The target was the FIMAH domain-containing protein from Acrocarpospora corrugata.

Target sequence: MQTVQTVKFSLWTSTDEISALIDRFKAERKLTPAAAVKLQVRSARVMVSEDKGRERDKKKIVKKLERFVEAVNDPKIVSDAQIKATLLRDANALIVENGGTPEN

Starting nanobody, numbered sequentially along the chain: EVQLVESGGGLVQAGGSLRLSCAASGRTFSILAMGWFRQAPGKERTFVARISWKSGRTYYADSVKGRFTISRDNAKNTVYLQMNSLKPEDTAIYYCAAKDEYSTRPIPNYWGQGTQVTVSS

Predicted complex (target, then binder):
């Protein structure tokens, strides 16, 4: 793969960057305040496990990221296809980083 | 739409220190993360350090942990890389990188031109 051969990086995102995206989508009125709260609650739970920084917490991080992905896939929470794709891209990258297998 | 300009590179003896700076300009309000990559001659560009723009959370490659520190000055839209205990293997072109909210991939979408760091033994 050309990206792996020319630029070495596994991940260029984090949970707090996802949190910043949710705030911007709310400010742009592409998410309702209620939807943004639901997503932010789930991203905050991921950050708690990340702050512990222990290897054994990676499975908890994956489970919490999977709950975030479930909310992103709920059309009552995220109806805009482009926003959905952006949030899934970053969340799935974090799942892979923590040893999980992304749903899609 | 975002321009990145690195500075602070140079020649230094092993064991020495350098501080790199990267100033961002343009549509900086959309930046989610900034950081540094490096590329030695004949090798792939590799990750060095990253800082998340909102929270200030930092990430490092294993090869630089404990020696390099990334920090930011949000008022100046600038990130810094403090490089201590430099080794000859740290010799590379150091590239500032950024990702914004409009990127569709989990990789940087803005790059600086690079600044040379040379560590002599």
């Amino acid at each position: 793969m050309q990206t792996v051969q020319t630029v070495k990086f596994s991940l260029w995102t984090s949970t707090d960057e996802i949190s910043a995206l949710i705030d911007r989508f709310k400010a742009e009125r592409k998410l309702t305040p209620a939807a943004a709260v639901k997503l932010q609650v789930r991203s905050a739970r991921v950050m708690v496990s990340e702050d512990k920084g222990r290897e054994r917490d990676k499975k908890k991080i994956v489970k919490k990221l999977e709950r975030f992905v479930e909310a992103v896939n709920d059309p009552k929470i995220v109806s805009d296809a482009q926003i959905k794709a952006t949030l899934l891209r970053d969340a799935n990258a974090l799942i892979v980083e923590n040893g999980g297998t992304p749903e899609n | 739409e975002v321009q990145l300009v690195e500075s602070g590179g140079g020649l230094v003896q092993a064991g020495g220190s350098l501080r790199l700076s990267c100033a961002a300009s343009g549509r900086t309000f959309s930046i989610l993360a900034m950081g540094w990559f490096r590329q030695a001659p004949g090798k792939e560009r590799t990750f060095v350090a990253r800082i998340s723009w909102k929270s200030g959370r930092t990430y490092y490659a294993d090869s630089v942990k404990g020696r390099f520190t990334i920090s930011r000055d949000n008022a100046k839209n600038t990130v810094y890389l403090q490089m201590n205990s430099l080794k000859p293997e740290d010799t590379a072109i150091y590239y500032c990188a950024a990702k914004d909210e409009y990127s569709t991939r989990p990789i940087p979408n803005y790059w600086g031109q690079g600044t040379q760091v040379t560590v002599s033994s």

All structures and binding outcomes here were predicted from modeled complexes, and none was measured.

## Variant 1: A33N/K54R/K99R

With A33N/K54R/K99R, predicted binding improved over the starting nanobody. In CDR1, Ala33 had only grazed the target's Trp12 and Glu17, whereas Asn33 lay against both and hydrogen-bonded to Glu17 and the Trp12 backbone. In CDR2, Arg54 kept the salt bridge to target Asp23 and added contact with Ala20.

In CDR3, Arg99 held on to target Trp12 but traded lysine's bonds with Thr13 and Glu17 for a salt bridge to Asp90, despite the nearby positive charge of Arg89. The binder may have gained by linking the Trp12 loop to the helices on either side, though no mutation could be credited alone. This became the parent sequence.

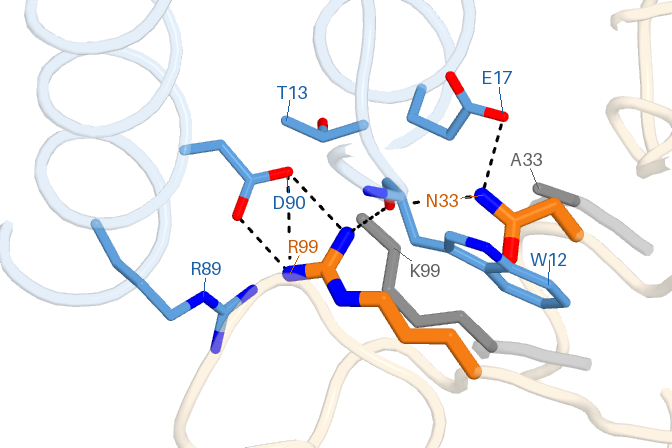
K99R and A33N with target Trp12, Thr13, Glu17, Arg89 and Asp90, showing old side chains in gray, new ones in orange and target residues in blue. Dashes in these pictures mark polar contacts in a single prediction; some don't hold up in repeat predictions, and the text doesn't count them.

## Variant 2: S52A/P106A

The S52A/P106A variant was predicted to bind less avidly than the parent sequence. Ser52 in CDR2 had hydrogen-bonded to target Glu17, while alanine, lacking the hydroxyl, merely touched Asp16. Pro106 in CDR3 had nestled among the target's Leu11, Thr13, Arg89 and Ala93, with a backbone hydrogen bond to Trp12. Ala106 kept only the Arg89 contact. Either loss could have explained the drop, and both mutations were discarded.

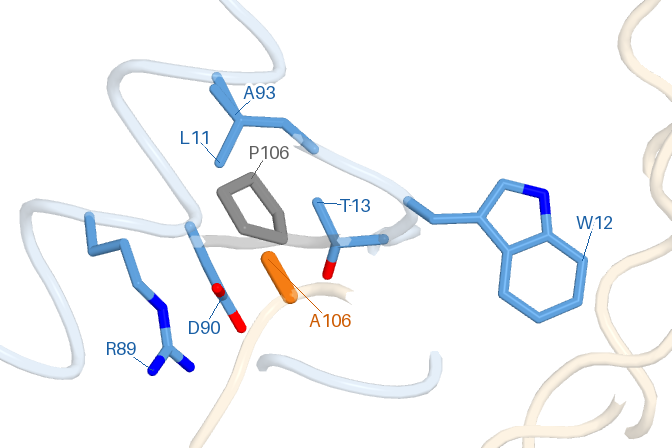
P106A with target Leu11, Trp12, Thr13, Arg89 and Ala93.

## Variant 3: F29Y/R57K/R99K

For predicted binding, F29Y/R57K/R99K was highly detrimental, and no reliable complex emerged. In the parent sequence, the backbone of Phe29 in CDR1 bonded to target Arg24, Arg57 in CDR2 paired with target Asp51, and Arg99 paired with target Asp90. Lysine keeps the charge but offers less reach and fewer hydrogen-bond donors. Still, the starting nanobody had docked with Lys99, so that reversion was not a sufficient explanation by itself.

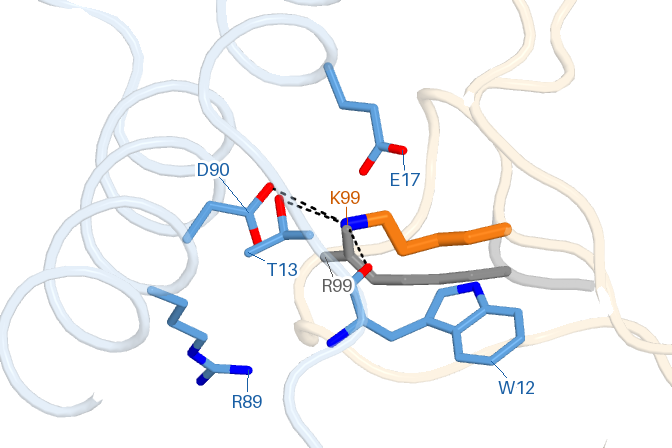
R99K with target Trp12, Thr13, Glu17, Arg89 and Asp90.

## Variant 4: L32P/R99L

L32P/R99L gave a much weaker predicted hit than the parent sequence. With no trustworthy docked structure, only the old contacts offered clues. Leu32 in CDR1 had made a hydrophobic contact with target Leu21, and proline would shorten that side chain and constrain the loop. Leucine at binder position 99 could not replace arginine's salt bridge to target Asp90.

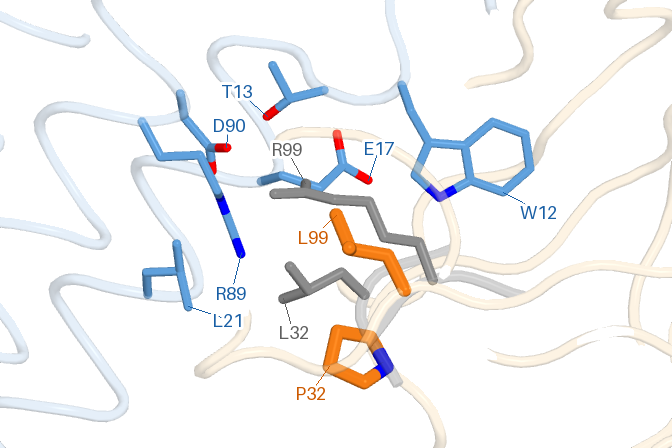
R99L and L32P with target Trp12, Glu17, Leu21, Arg89 and Asp90.

## Variant 5: R99Y

When it came to R99Y, predicted binding got much worse, and the nanobody had no well-defined placement. This single mutation showed that position 99 mattered in its own right. Arg99 had lain against target Trp12, bonded to its backbone and reached Asp90. A rigid, neutral ring probably could not do the job of a long, flexible, positive side chain there.

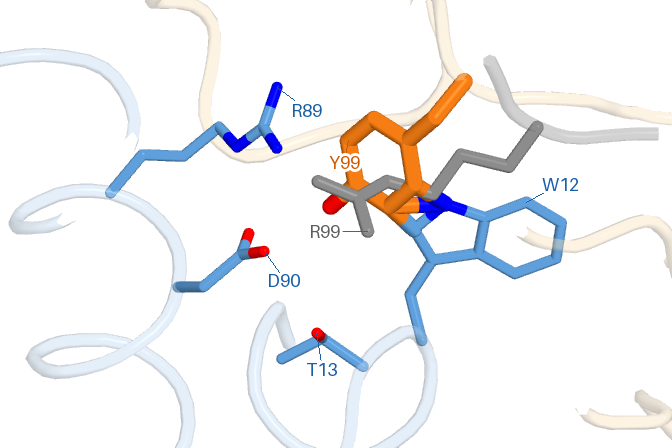
R99Y with target Trp12, Thr13, Arg89 and Asp90.

## Variant 6: N33G/R57G/S103G

The N33G/R57G/S103G variant was expected to bind less well than the parent sequence, and its docking was uncertain. Glycine removed the Asn33 side chain that had engaged target Trp12 and Glu17, along with Arg57's salt bridge to target Asp51. Ser103 in CDR3 had bonded to target Arg89 through its backbone, which glycine could do in principle. Added flexibility across the CDRs may have compounded the loss of side chains.

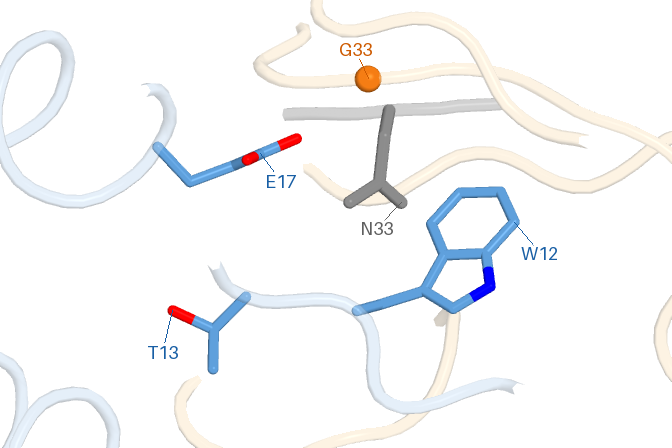
N33G with target Trp12, Thr13 and Glu17.

## Variant 7: L32A/R99S

L32A/R99S was strongly detrimental to modeled binding, leaving no credible binding mode. Alanine at binder position 32 was probably too short to reach target Leu21, and serine at 99 lacked the length and charge to span target Trp12 and Asp90. This agreed with the earlier replacements of Arg99, although the cost of shortening Leu32 could not be separated out. The parent sequence stayed as it was.

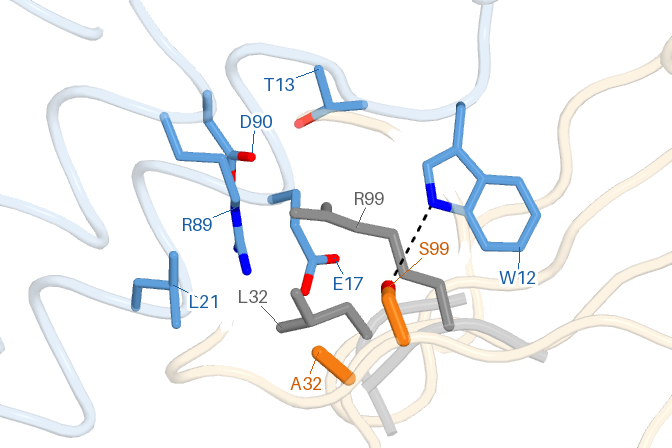
R99S and L32A with target Trp12, Glu17, Leu21, Arg89 and Asp90.

## Variant 8: S52I/P108S

The binder with S52I/P108S came out as a far weaker predicted hit, with no dependable structure for the complex. Isoleucine put a branched hydrocarbon where Ser52 had offered a hydroxyl to target Glu17, plausibly a poor match for that acidic surface. In CDR3, serine replaced the Pro108 ring that had rested against target Trp12. Proline sits well against aromatic rings and stiffens loops, so both properties may have been missed.

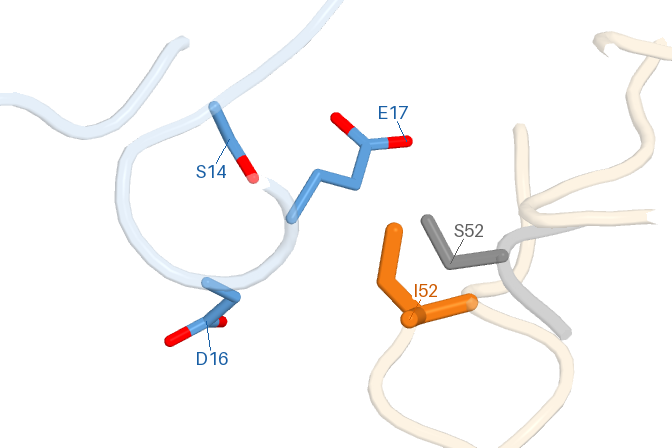
S52I with target Ser14, Asp16 and Glu17.

## Variant 9: E101Y

With E101Y, predicted binding got much better. Glu101 in CDR3 had formed a salt bridge with target Arg24, but it also sat close to the negative charge of target Glu28. Tyr101 stayed against Arg24 without that repulsion, and its ring offered a broad surface to the helix. Those advantages apparently outweighed the salt bridge.

The rest of CDR3 adjusted too. Thr104 gained a hydrogen bond to target Arg89, while Pro106 picked up contact with target Asp90 and gave up Ala93 and its backbone bond to Trp12. This variant became the parent sequence.

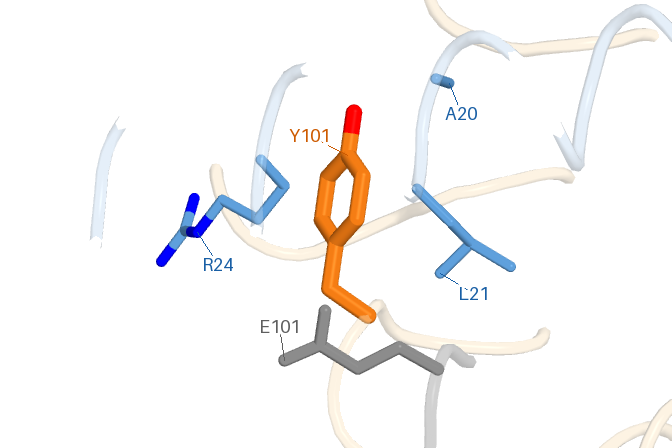
E101Y with target Ala20, Leu21 and Arg24.

## Variant 10: N33L/P106M

The N33L/P106M variant was predicted to bind less avidly than the new parent sequence. Leu33 still touched target Trp12 and Glu17 but lost asparagine's hydrogen bonds to them. Met106 kept proline's contacts with target Thr13, Arg89 and Asp90 and also reached Ala93.

Elsewhere, binder Arg50 lost its salt bridge to Glu17, and binder Tyr59 lost its hydrogen bond to target Ser14. Gains such as a salt bridge from binder Arg57 to target Glu50 did not compensate. The weakened polar network around Glu17 was a likely cause, though methionine's role was unresolved.

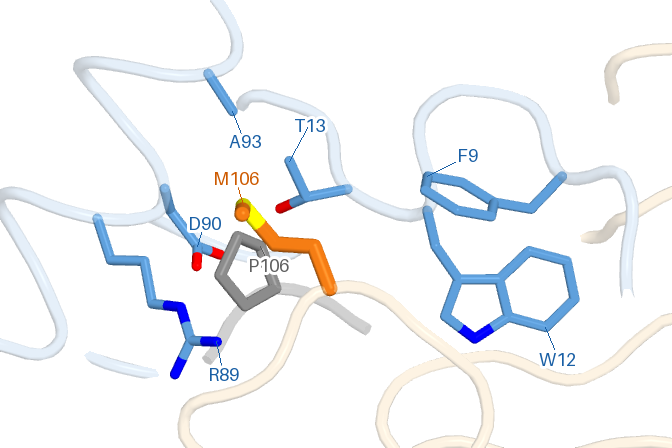
P106M with target Trp12, Thr13, Arg89, Asp90 and Ala93.

## Variant 11: L32P/P106F

For computed binding, L32P/P106F was very damaging, and the complex could not be modeled convincingly. Leu32 had been touching target Glu17 and Leu21, while Pro106 fitted between Thr13 in the target's loop and Arg89 and Asp90 on its helix. Phenylalanine may have been too bulky for that space, or proline may have distorted CDR1.

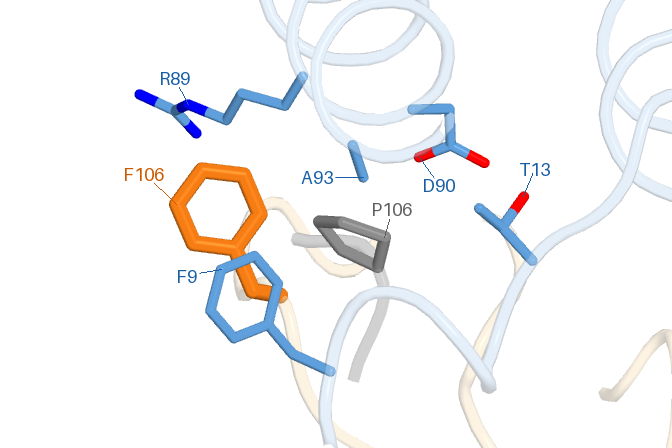
P106F, laid onto the parent sequence's pose, with target Phe9, Thr13, Arg89, Asp90 and Ala93.

## Variant 12: F29S/S103N

F29S/S103N gave a stronger predicted hit than the parent sequence. Phe29 had by now only brushed target Arg24, whereas Ser29 bonded to it through the backbone, as phenylalanine had in an earlier model. Asn103, like the serine before it, hardly met target Thr86.

Other binder residues gained contacts: Tyr102 hydrogen-bonded to target Glu28, Ser52 settled against Glu17, and Arg57 met Asp16. Neither new side chain explained the improvement directly, so a small resettling of the loops seemed plausible. Both mutations were carried into the parent sequence.

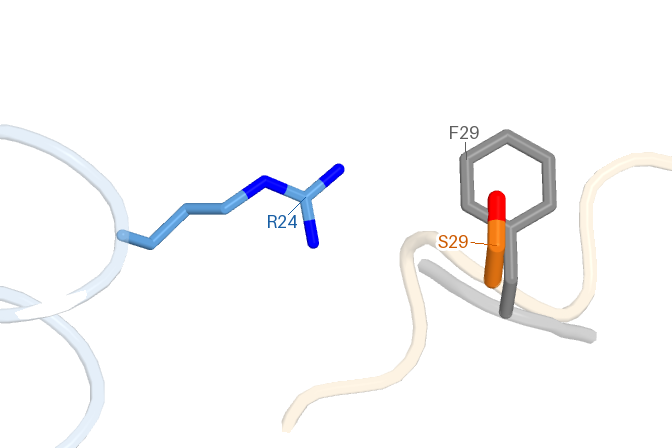
F29S with target Arg24.

## Variant 13: R50I/R99K/P106Q

As for R50I/R99K/P106Q, predicted binding fell sharply, and no clear docking arrangement remained. Arg50 in CDR2 had bonded to the backbone of target Leu11 and Thr13, lain against Trp12 and formed a salt bridge with Glu17. Isoleucine could supply none of those polar interactions. Lys99 and Gln106 simultaneously altered the binder residues that met target Asp90, so the blame could not be assigned to one position.

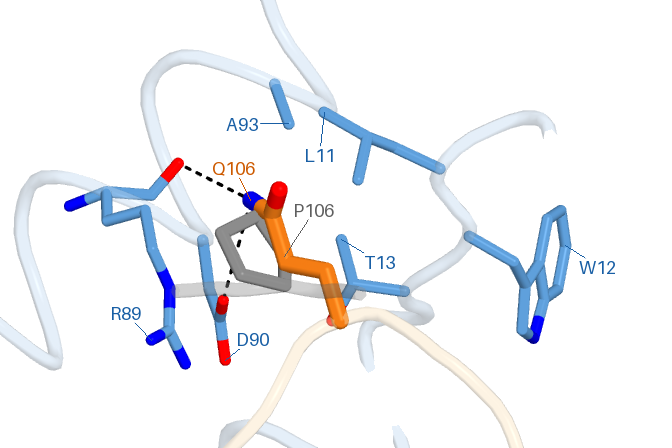
P106Q with target Trp12, Thr13, Arg89 and Asp90.

## Variant 14: P108Y

The P108Y variant was predicted to bind far less avidly than the parent sequence. Tyr108 still touched target Trp12, as proline had, but the nanobody shifted. Binder Asn33 lost a hydrogen bond and side-chain contact with Trp12, and framework Phe37 lost touch with it too. New contacts from binder Tyr102 to target Phe25 and from binder Asn103 to target Arg89 did not make up for this. The larger ring probably crowded the pocket that held the tryptophan.

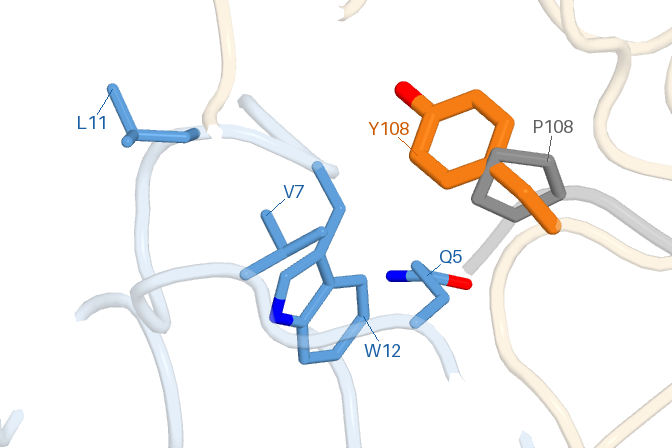
P108Y with target Gln5, Val7, Leu11 and Trp12.

## Variant 15: N33P/S52F/P106V

N33P/S52F/P106V was severely detrimental to predicted binding and yielded no reliable bound structure. Pro33 and Phe52 could not reproduce the side-chain hydrogen bonds that Asn33 and Ser52 had made to target Glu17, and Asn33's bonds to target Trp12 were also at stake. Val106 lacked the ring constraint of the proline beside target Thr13, Arg89 and Asp90. Any of these could have contributed.

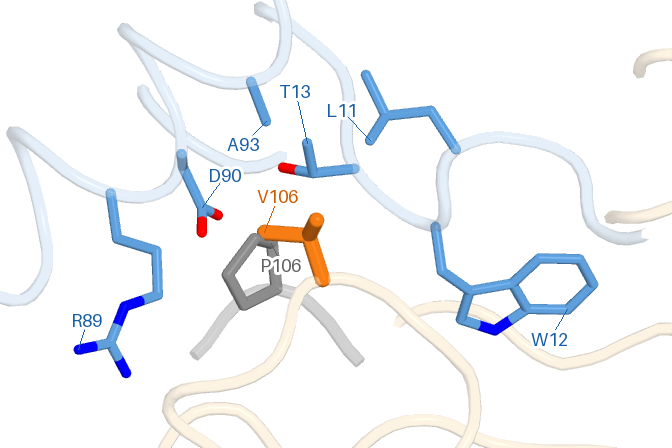
P106V with target Trp12, Thr13, Arg89 and Asp90.

## Variant 16: A98Y/T104I/I107F

The binder with A98Y/T104I/I107F, all in CDR3, was a much weaker predicted hit than the parent sequence. Ala98 and Ile107 had only skimmed target Trp12. Tyr98 found no consistent partner, while Phe107 met target Phe9. Ile104 retained contact with target Thr86 but lost threonine's hydrogen bond to Arg89. The binder also gained contact with target Val7 and Ala93, while its Ser52 fitted less closely against Glu17. These modest changes did not fully explain so large a drop.

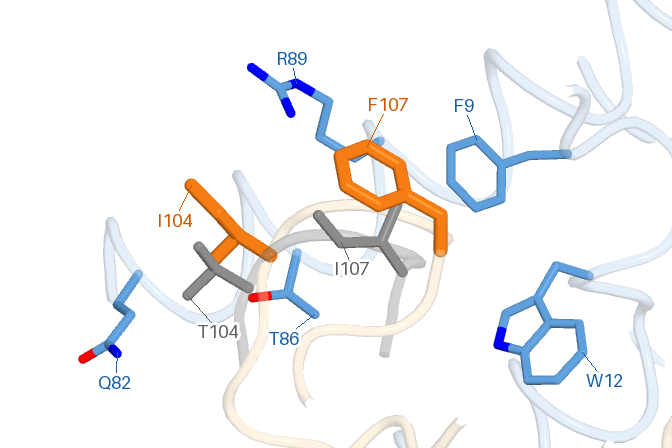
T104I and I107F with target Phe9, Trp12, Thr86 and Arg89.

## The resulting design and what the target favored

Variant 12 was the best overall, carrying F29S/A33N/K54R/K99R/E101Y/S103N. It was predicted to bind far better than the starting nanobody, with a confidently modeled interface.

Final sequence: EVQLVESGGGLVQAGGSLRLSCAASGRTSSILNMGWFRQAPGKERTFVARISWRSGRTYYADSVKGRFTISRDNAKNTVYLQMNSLKPEDTAIYYCAARDYYNTRPIPNYWGQGTQVTVSS

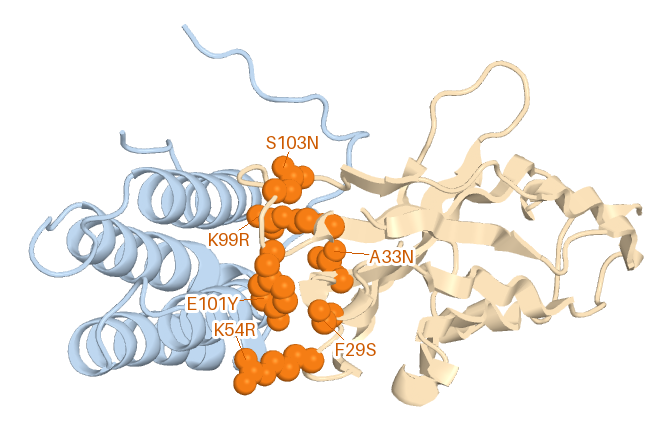
The whole final complex, with the target in pale blue, the binder in pale orange and side chains that differ from the start as orange spheres.

The predictions favored a close fit around target Trp12, supplied by binder Asn33, Phe37, Phe47, Arg50, Ala97, Arg99 and Pro108. The target's acidic residues were met by positive or hydrogen-bonding binder side chains: Asn33, Arg50 and Ser52 at Glu17, Ser55 at Asp16, Arg54 at Asp23, and Arg99 at Asp90. Along the target's Ala20, Leu21 and Arg24, a neutral aromatic Tyr101 was preferred to glutamate, with binder Leu32 also covering Leu21 and Tyr102 bonding to Arg24 and Glu28. Binder Thr104 and Pro106 fitted the helix carrying Arg89.

The clearest things to avoid, each tested alone, were tyrosine at binder position 99 or 108 and an acid at 101, next to target Glu28. Combined mutations also argued against nonpolar residues at 33, 50 and 52 and against replacing Leu32 or Pro106. Overall, the models favored keeping the Trp12 pocket snug and its polar surroundings paired, while adding aromatic contact beside target Arg24.